# Mutating a nanobody against a SnoaL-like protein from Roseibium

The target, a SnoaL-like protein from Roseibium: MNPPGKQITNGFNGRLEKRFQAFFYDWMFGDEMSPEQVLETYFDPGFTAVIDWHSLSRAEFGSRIKRMRQEAVVQNQVFHQMMEDGDRLFSMHELSGVSLASGKPFETFAIAYFEFNDNRLLRGYLNSVTKGDARDRDIASQH

The starting nanobody: QVQLQESGGGLVQAGGSLRLSCAASGNTSSLGIMGWYRQAPGKEREFVAAIRRIGETQYADSVKGRFTISRDNAKNTVYLQMNSLKPEDTAVYYCASIMRGYWGQGTQVTVSS

In silico complex, binder last:
């Protein structure tokens, strides 16, 4: 197992692109914010998401942010593509790490679309596939 | 540059306790998430525990409830309190600055039955 803590951004420098990268950094790699502070900093009070066809409220998504830290250590993230237009953002990214339950590696690939209100996420539409330990399947997408 | 030095390893009977320390020196202003990993002979290095500067902790399920990670930010030191030790906890324990990818040299923990 390699040392964790790497985020590879591939030079995506748009306003929303950088904001979304900062969100993932503070969520997965940073040491200064609680899950509650991540939610408050990056998510509009009216945020909702659809993840793999399941609708989530802001509170439900906040629980997912907290649960991710309880169930996994994310070690690497790569943004393969990002595009933005106005207040809309597309991201194709992957993350990998270790399941805390099994100690085994996982990899998650995600395609996501977001709408922002200023610098906060307002709506999300995400699909992902996870490889690795079956117990940690969909760690990033669990609802 | 950051240097990490573990201490506190040793031989202990099953059911016993040990406390590991990891002192960081050098450019410690941005250590980030600190953690412990372990490697038993013939096995891959595995995650044990991590702690954020704000005190939030993460544990591998195999040690949850038995091990406690803590951090003294003023001393740039991370601790691992290991209770209820089992022979399968036998390993070299490594301290890491997870965000920056620095490792210590390791300290041996041996748990005898």
């Amino acid at each position: 197992m390699n040392p964790p803590g790497k985020q590879i951004t591939n030079g995506f420098n748009g306003r929303l692109e950088k904001r979304f990268q900062a969100f993932f950094y503070d969520w997965m790699f940073g040491d200064e914010m609680s899950p509650e502070q991540v939610l408050e900093t990056y998510f509009d009070p009216g945020f909702t998401a659809v993840i793999d066809w399941h609708s989530l409220s802001r509170a439900e998504f906040g629980s997912r942010i907290k649960r991710m830290r309880q169930e996994a250590v994310v070690q690497n993230q790569v943004f393969h593509q990002m595009m933005e237009d106005g207040d809309r953002l597309f991201s194709m990214h992957e993350l990998s790490g270790v399941s805390l339950a099994s100690g085994k590696p996982f990899e998650t690939f995600a395609i996501a679309y977001f709408e922002f209100n200023d610098n906060r996420l307002l709506r999300g539409y995400l699909n992902s596939v996870t490889k690795g330990d079956a117990r940690d399947r969909d760690i990033a997408s669990q609802h | 540059q950051v240097q990490l030095q573990e201490s506190g390893g040793g031989l202990v009977q099953a059911g016993g306790s040990l406390r590991l320390s990891c002192a960081a020196s050098g450019n410690t202003s941005s250590l980030g998430i600190m953690g412990w990993y372990r490697q038993a002979p013939g096995k891959e290095r595995e995650f044990v525990a991590a702690i954020r500067r704000i005190g939030e902790t993460q544990y591998a399920d195999s040690v949850k409830g038995r091990f406690t990670i803590s951090r003294d930010n003023a001393k740039n030191t991370v601790y691992l309190q290991m209770n209820s030790l089992k022979p399968e906890d036998t390993a070299v324990y490594y301290c890491a600055s997870i965000m920056r990818g620095y490792w210590g040299q390791g300290t041996q923990v041996t748990v005898s039955s």

Residues are numbered sequentially along each chain, not by an antibody scheme. All structures and binding changes described here were computed by a structure prediction model, and none was measured.

The site combined the target's helical Tyr25 and Phe29, an acidic loop carrying Asp31 and Glu32, the positively charged Arg69, and a hydrophobic patch around Val73 and Leu100. The nanobody met it with its three binding loops (CDR1, CDR2 and CDR3) and part of its framework. Each mutant was compared with the template, meaning the best design so far.

## Ile33Ser

In the starting nanobody, Ile33 of CDR1 rested against the target's Phe29. The serine mutant ranked far worse and could not be placed reliably. A small polar side chain probably could not replace the hydrophobic contact with the ring.

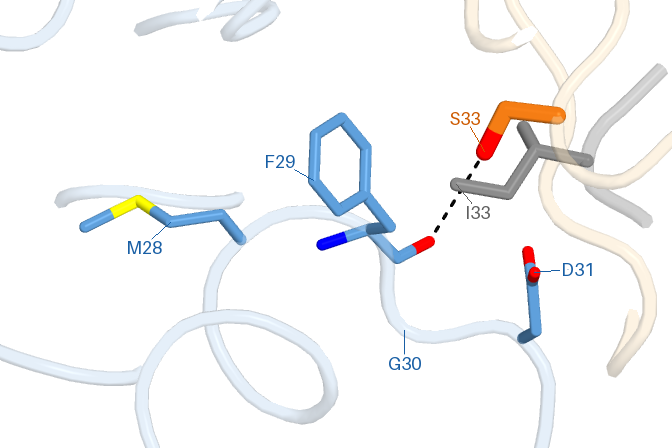
Ile33Ser, with the old side chain in gray, the new one in orange, and target residues Met28 to Asp31 in blue. Throughout, dashed lines are the polar contacts of just the one model drawn; the text goes by what most predictions agree on, which may be fewer bonds.

## Ile54Thr

Ile54 in CDR2 lay against the target's Glu32 and Ser34 and made a backbone hydrogen bond with its Asp31. Threonine was computed to be unfavorable, and its pose was uncertain. It keeps isoleucine's branching but may offer too little nonpolar surface.

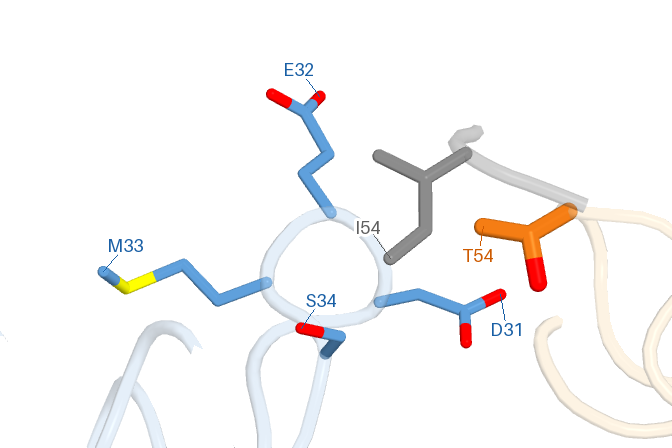
Ile54Thr beside target residues Asp31 to Ser34.

## Ile54Asn

Asparagine next replaced the same isoleucine alongside the target's acidic loop. This mutant ranked lower, with no dependable placement. Both polar replacements retained the backbone groups, suggesting that side-chain packing mattered here.

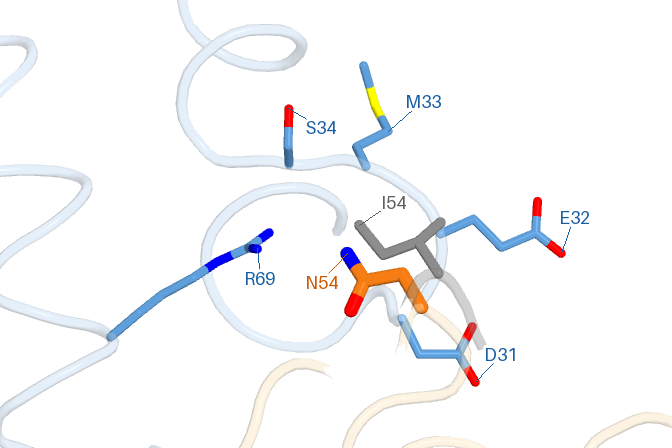
Ile54Asn with target residues Asp31 to Ser34 and Arg69.

## Gln58Asn

Gln58 in CDR2 hydrogen-bonded to the target backbone at Arg69 and Ala72 and touched Val73 and Leu100. With asparagine, the modelled interaction got weaker and the geometry became unclear. One carbon shorter, this amide may not have reached the target's backbone.

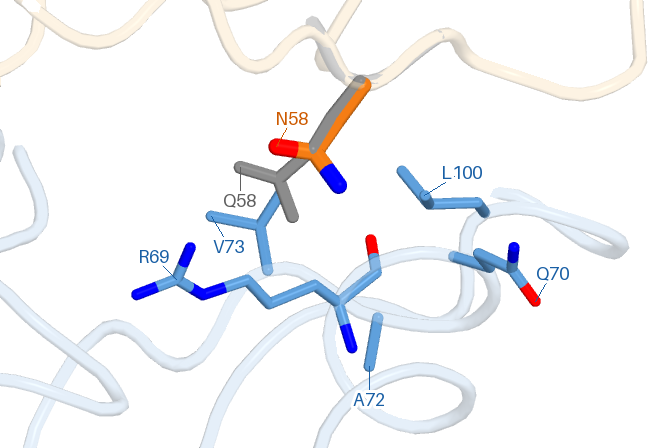
Gln58Asn laid onto the template's pose, near target Arg69, Ala72, Val73 and Leu100.

## Gln58Leu

Leucine exchanged that glutamine's backbone-binding amide for a hydrocarbon of similar size. The predicted effect was negative. No trustworthy pose emerged, but hydrophobic bulk apparently could not substitute for hydrogen bonding.

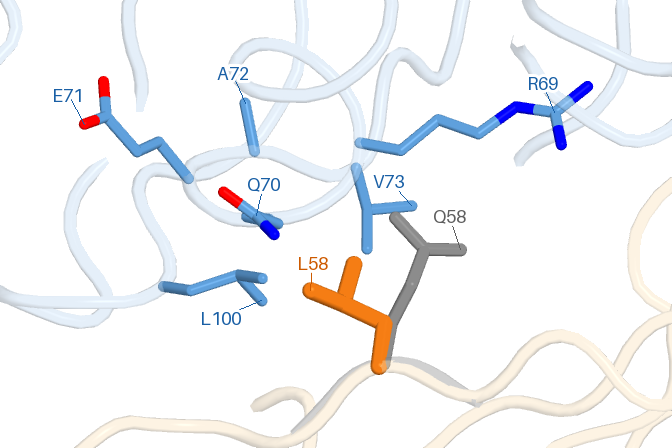
Gln58Leu laid onto the template's pose, near target Arg69 to Val73 and Leu100.

## Glu56Ser

Glu56 in CDR2 formed a salt bridge with the target's Arg69. Changing it to serine gave a mutant that ranked far lower and lacked a clear binding mode. Loss of the charge pair was the likely cause.

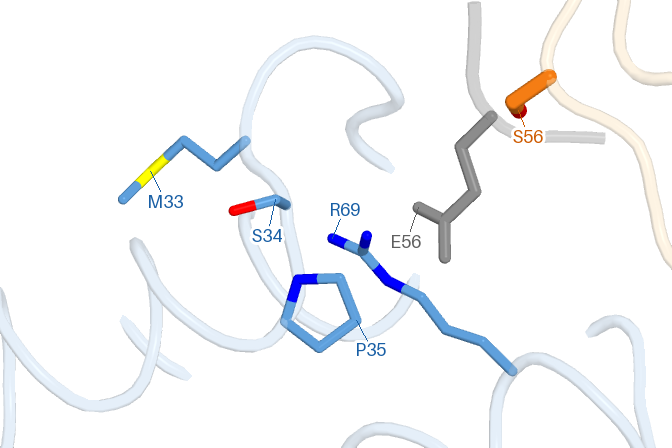
Glu56Ser near target Met33, Ser34, Pro35 and Arg69.

## Arg52Thr

Arg52 in CDR2 hydrogen-bonded to the target backbone at Met28 and Gly30, and lay against Asp31 and the like-charged Arg69. Threonine was computed to be highly unfavorable, leaving the complex poorly defined. Losing arginine's reach and hydrogen bonds probably outweighed any relief from repulsion.

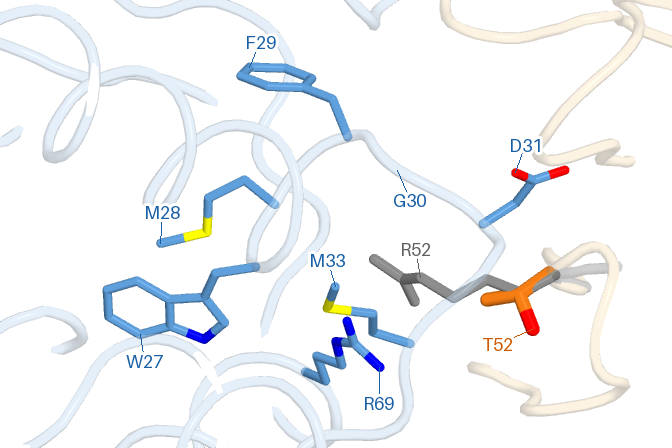
Arg52Thr laid onto the template's pose, with target Trp27 to Asp31 and Arg69.

## Glu56Met

Methionine put a long, neutral side chain in place of the glutamate paired with target Arg69. The modelled interaction became much weaker, and the pose was unreliable. Length without charge seemed insufficient.

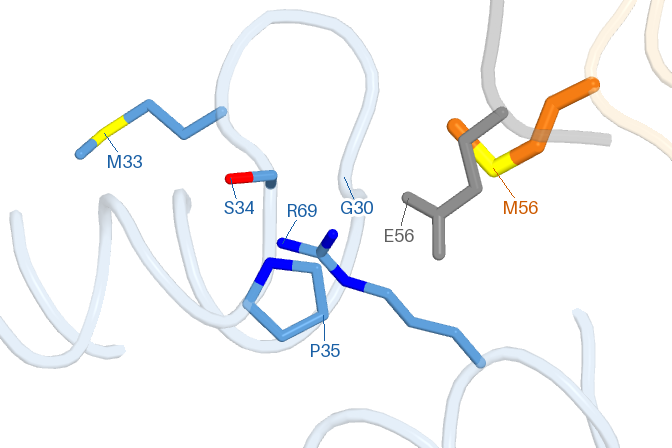
Glu56Met near target Gly30, Met33 to Pro35 and Arg69.

## Tyr59Gln

Tyr59 in CDR2 only grazed the target's Leu100. The glutamine mutant ranked better and replaced the starting design as the template. Gln59 made equally faint contact with that leucine, so the contacts did not explain the gain.

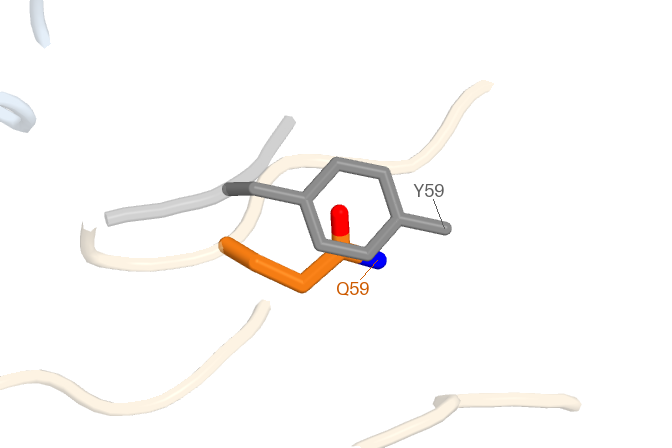
Tyr59Gln, with no target residue close enough to be drawn.

## Glu56Asp

Aspartate shortened the nanobody side chain that bridged to target Arg69 while keeping its negative charge. It ranked far worse than the new template, without a credible pose. Charge alone was apparently insufficient too, perhaps because the carboxylate needed glutamate's full reach.

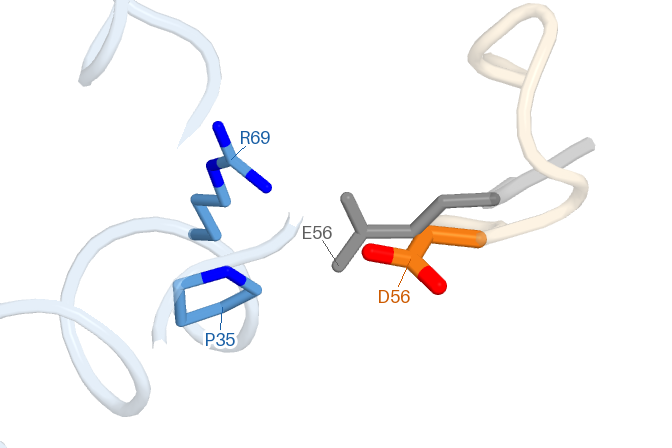
Glu56Asp with target Pro35 and Arg69.

## Glu56Lys

Lysine reversed the charge of Glu56 opposite the target's Arg69. The predicted effect was strongly negative, and the nanobody's placement was doubtful. An attraction had presumably become a repulsion.

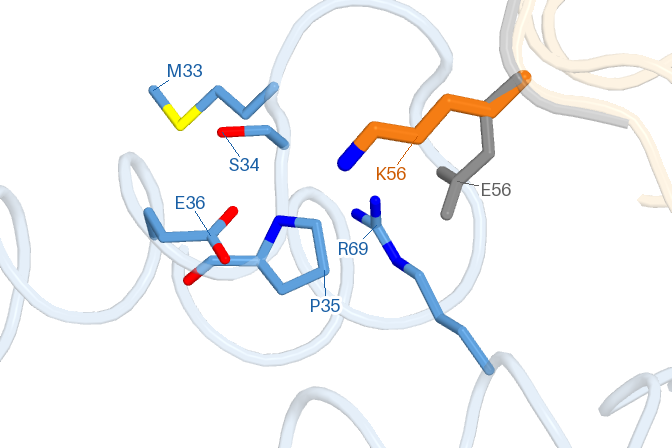
Glu56Lys laid onto the template's pose, near target Met33 to Glu36 and Arg69.

## Met99Phe

Met99 in CDR3 had touched the target's Tyr25 at the start, but in the current template it contacted Gln7 and Phe29. With phenylalanine, the mutant ranked far higher and became the template.

Phe99 engaged target Gln7, Tyr25 and Phe29 together, its broad, rigid ring probably fitting this aromatic patch better than flexible methionine. Elsewhere, the nanobody's Ile33 gained a backbone hydrogen bond with target Phe29, its Glu56 settled against target Arg69, and its Gln58 shifted from target Val73 to Leu100. One mutation can thus adjust contacts across a modelled interface.

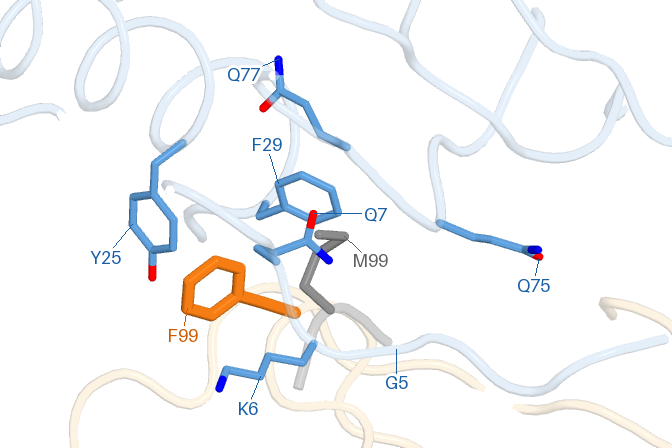
Met99Phe among target residues including Gln7, Tyr25, Phe29 and Gln75.

## Ile33Phe

The nanobody's Ile33 now met target Phe29 through both side chain and backbone. Substituting phenylalanine made the modelled interaction much weaker.

The new ring only brushed target Met28, Phe29 and Asp31, and the backbone hydrogen bond disappeared. The nanobody also lost Arg52's hydrogen bond to the target's Trp27 backbone, Glu56's packing against target Arg69, and framework Arg71's salt bridge to target Asp31, although Gln58 regained contact with target Val73. The ring was probably too bulky to let the surfaces close.

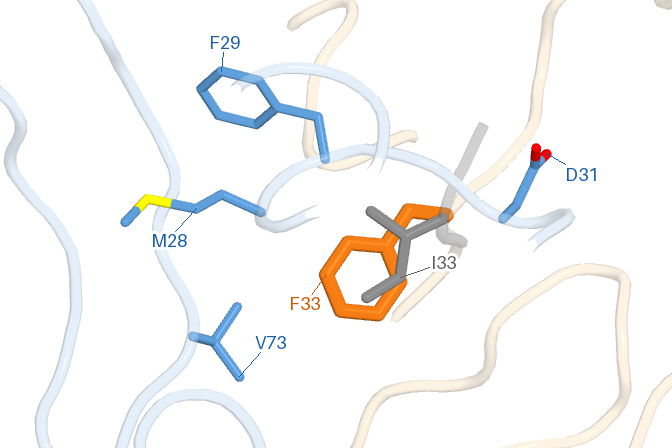
Ile33Phe with target Met28, Phe29, Asp31 and Val73.

## Gln58Asn with Gln59 and Phe99

Asparagine was tried again at Gln58, which still bonded to the target backbone at Arg69 and Ala72 and leaned on Leu100. This time it was computed to be highly unfavorable, again with an unresolved pose. The gains elsewhere had seemingly not relaxed the need for glutamine's length.

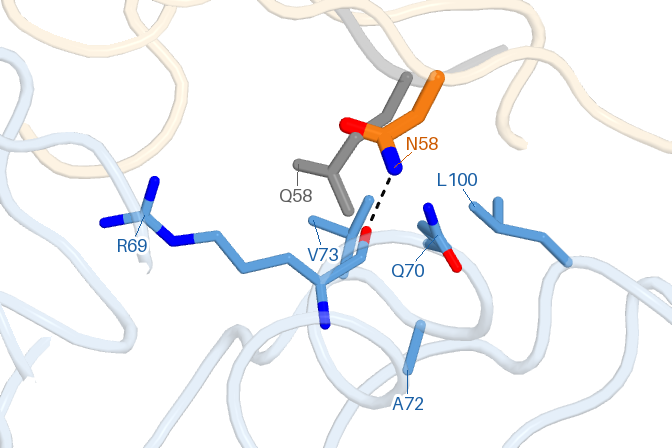
Gln58Asn near target Arg69, Gln70, Ala72, Val73 and Leu100.

## Arg100Tyr

The nanobody's Arg100, in CDR3, had no consistent contact with the target. Tyrosine had a positive predicted effect and was carried into the template. It made only glancing contact with target Tyr25, too little to explain the improvement clearly.

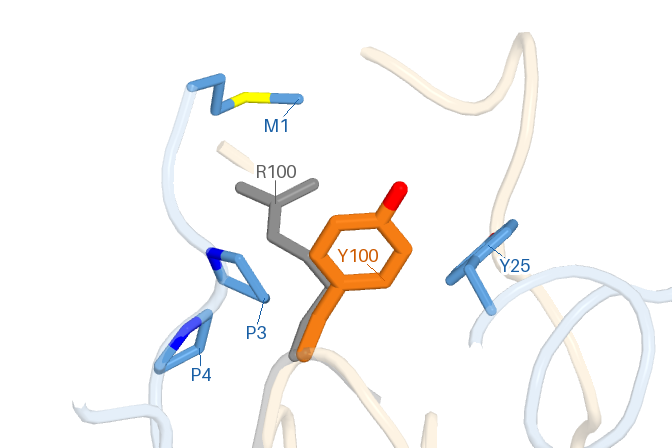
Arg100Tyr near target Met1, Pro3, Pro4 and Tyr25.

## Tyr100Asn

Asparagine then replaced the tyrosine that skimmed target Tyr25. The ranking was essentially unchanged, and the template kept Tyr100. Asn100 found no lasting partner on the target, suggesting that the earlier gain owed more to removing arginine than to adding a ring.

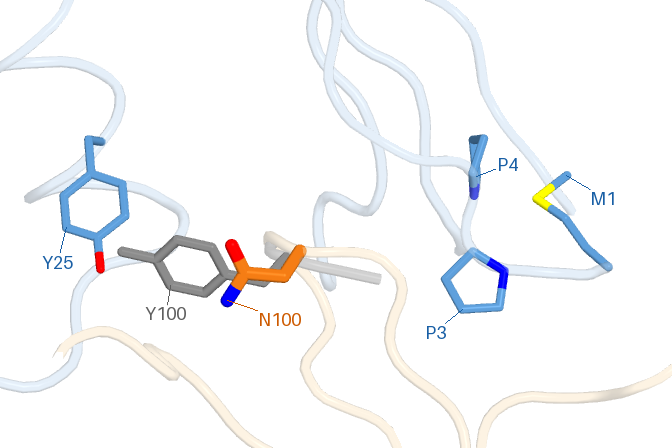
Tyr100Asn near target Met1, Pro3, Pro4 and Tyr25.

## Leu31Val

Leu31 in CDR1 made no persistent contact with the target. The valine mutant ranked about level with the template and was not kept. Val31 only grazed target Asp31, consistent with a peripheral position.

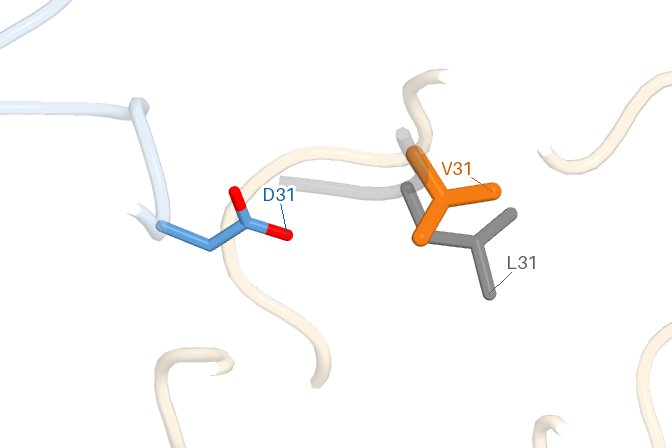
Leu31Val beside the target's Asp31.

## The resulting design

The best design overall carried Tyr59Gln, Met99Phe and Arg100Tyr. It ranked far better than the starting nanobody, and its interface was predicted with confidence.

Its sequence: QVQLQESGGGLVQAGGSLRLSCAASGNTSSLGIMGWYRQAPGKEREFVAAIRRIGETQQADSVKGRFTISRDNAKNTVYLQMNSLKPEDTAVYYCASIFYGYWGQGTQVTVSS

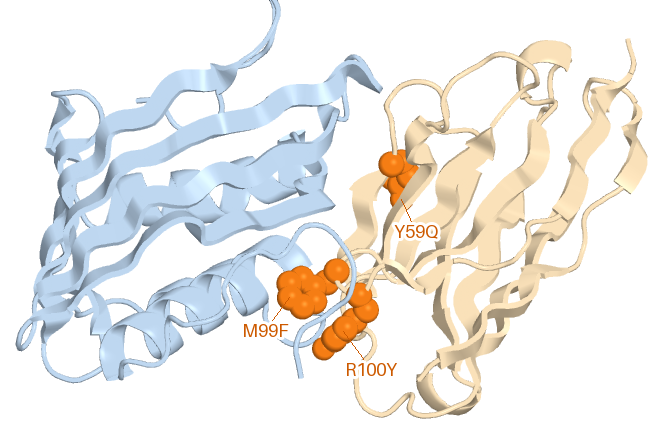
The whole final complex, with the target in pale blue, the nanobody in pale orange, and side chains that differ from the start as orange spheres.

## What this target wants from a binder

The predictions favored a CDR2 with precise reach and chemistry. Arg52 and Gln58 supplied long hydrogen-bonding side chains for the target's backbone, Ile54 laid nonpolar bulk along its acidic loop, and Glu56 offered both the charge and the length to pair with its Arg69.

Around the target's Phe29, they favored isoleucine at nanobody position 33 and an aromatic ring at 99, where phenylalanine also reached target Tyr25 and gave the largest predicted gain. At the margins, glutamine was preferred to tyrosine at 59, and tyrosine or asparagine to arginine at 100. Framework Phe47 and Asp61 contacted the target's Leu100 region but were never varied.

The changes to avoid, by these predictions, were shortening nanobody residues 52, 56 or 58, neutralizing or reversing the charge at 56, removing the amide at 58, putting small polar residues at 33 or 54, and crowding position 33 with a large ring.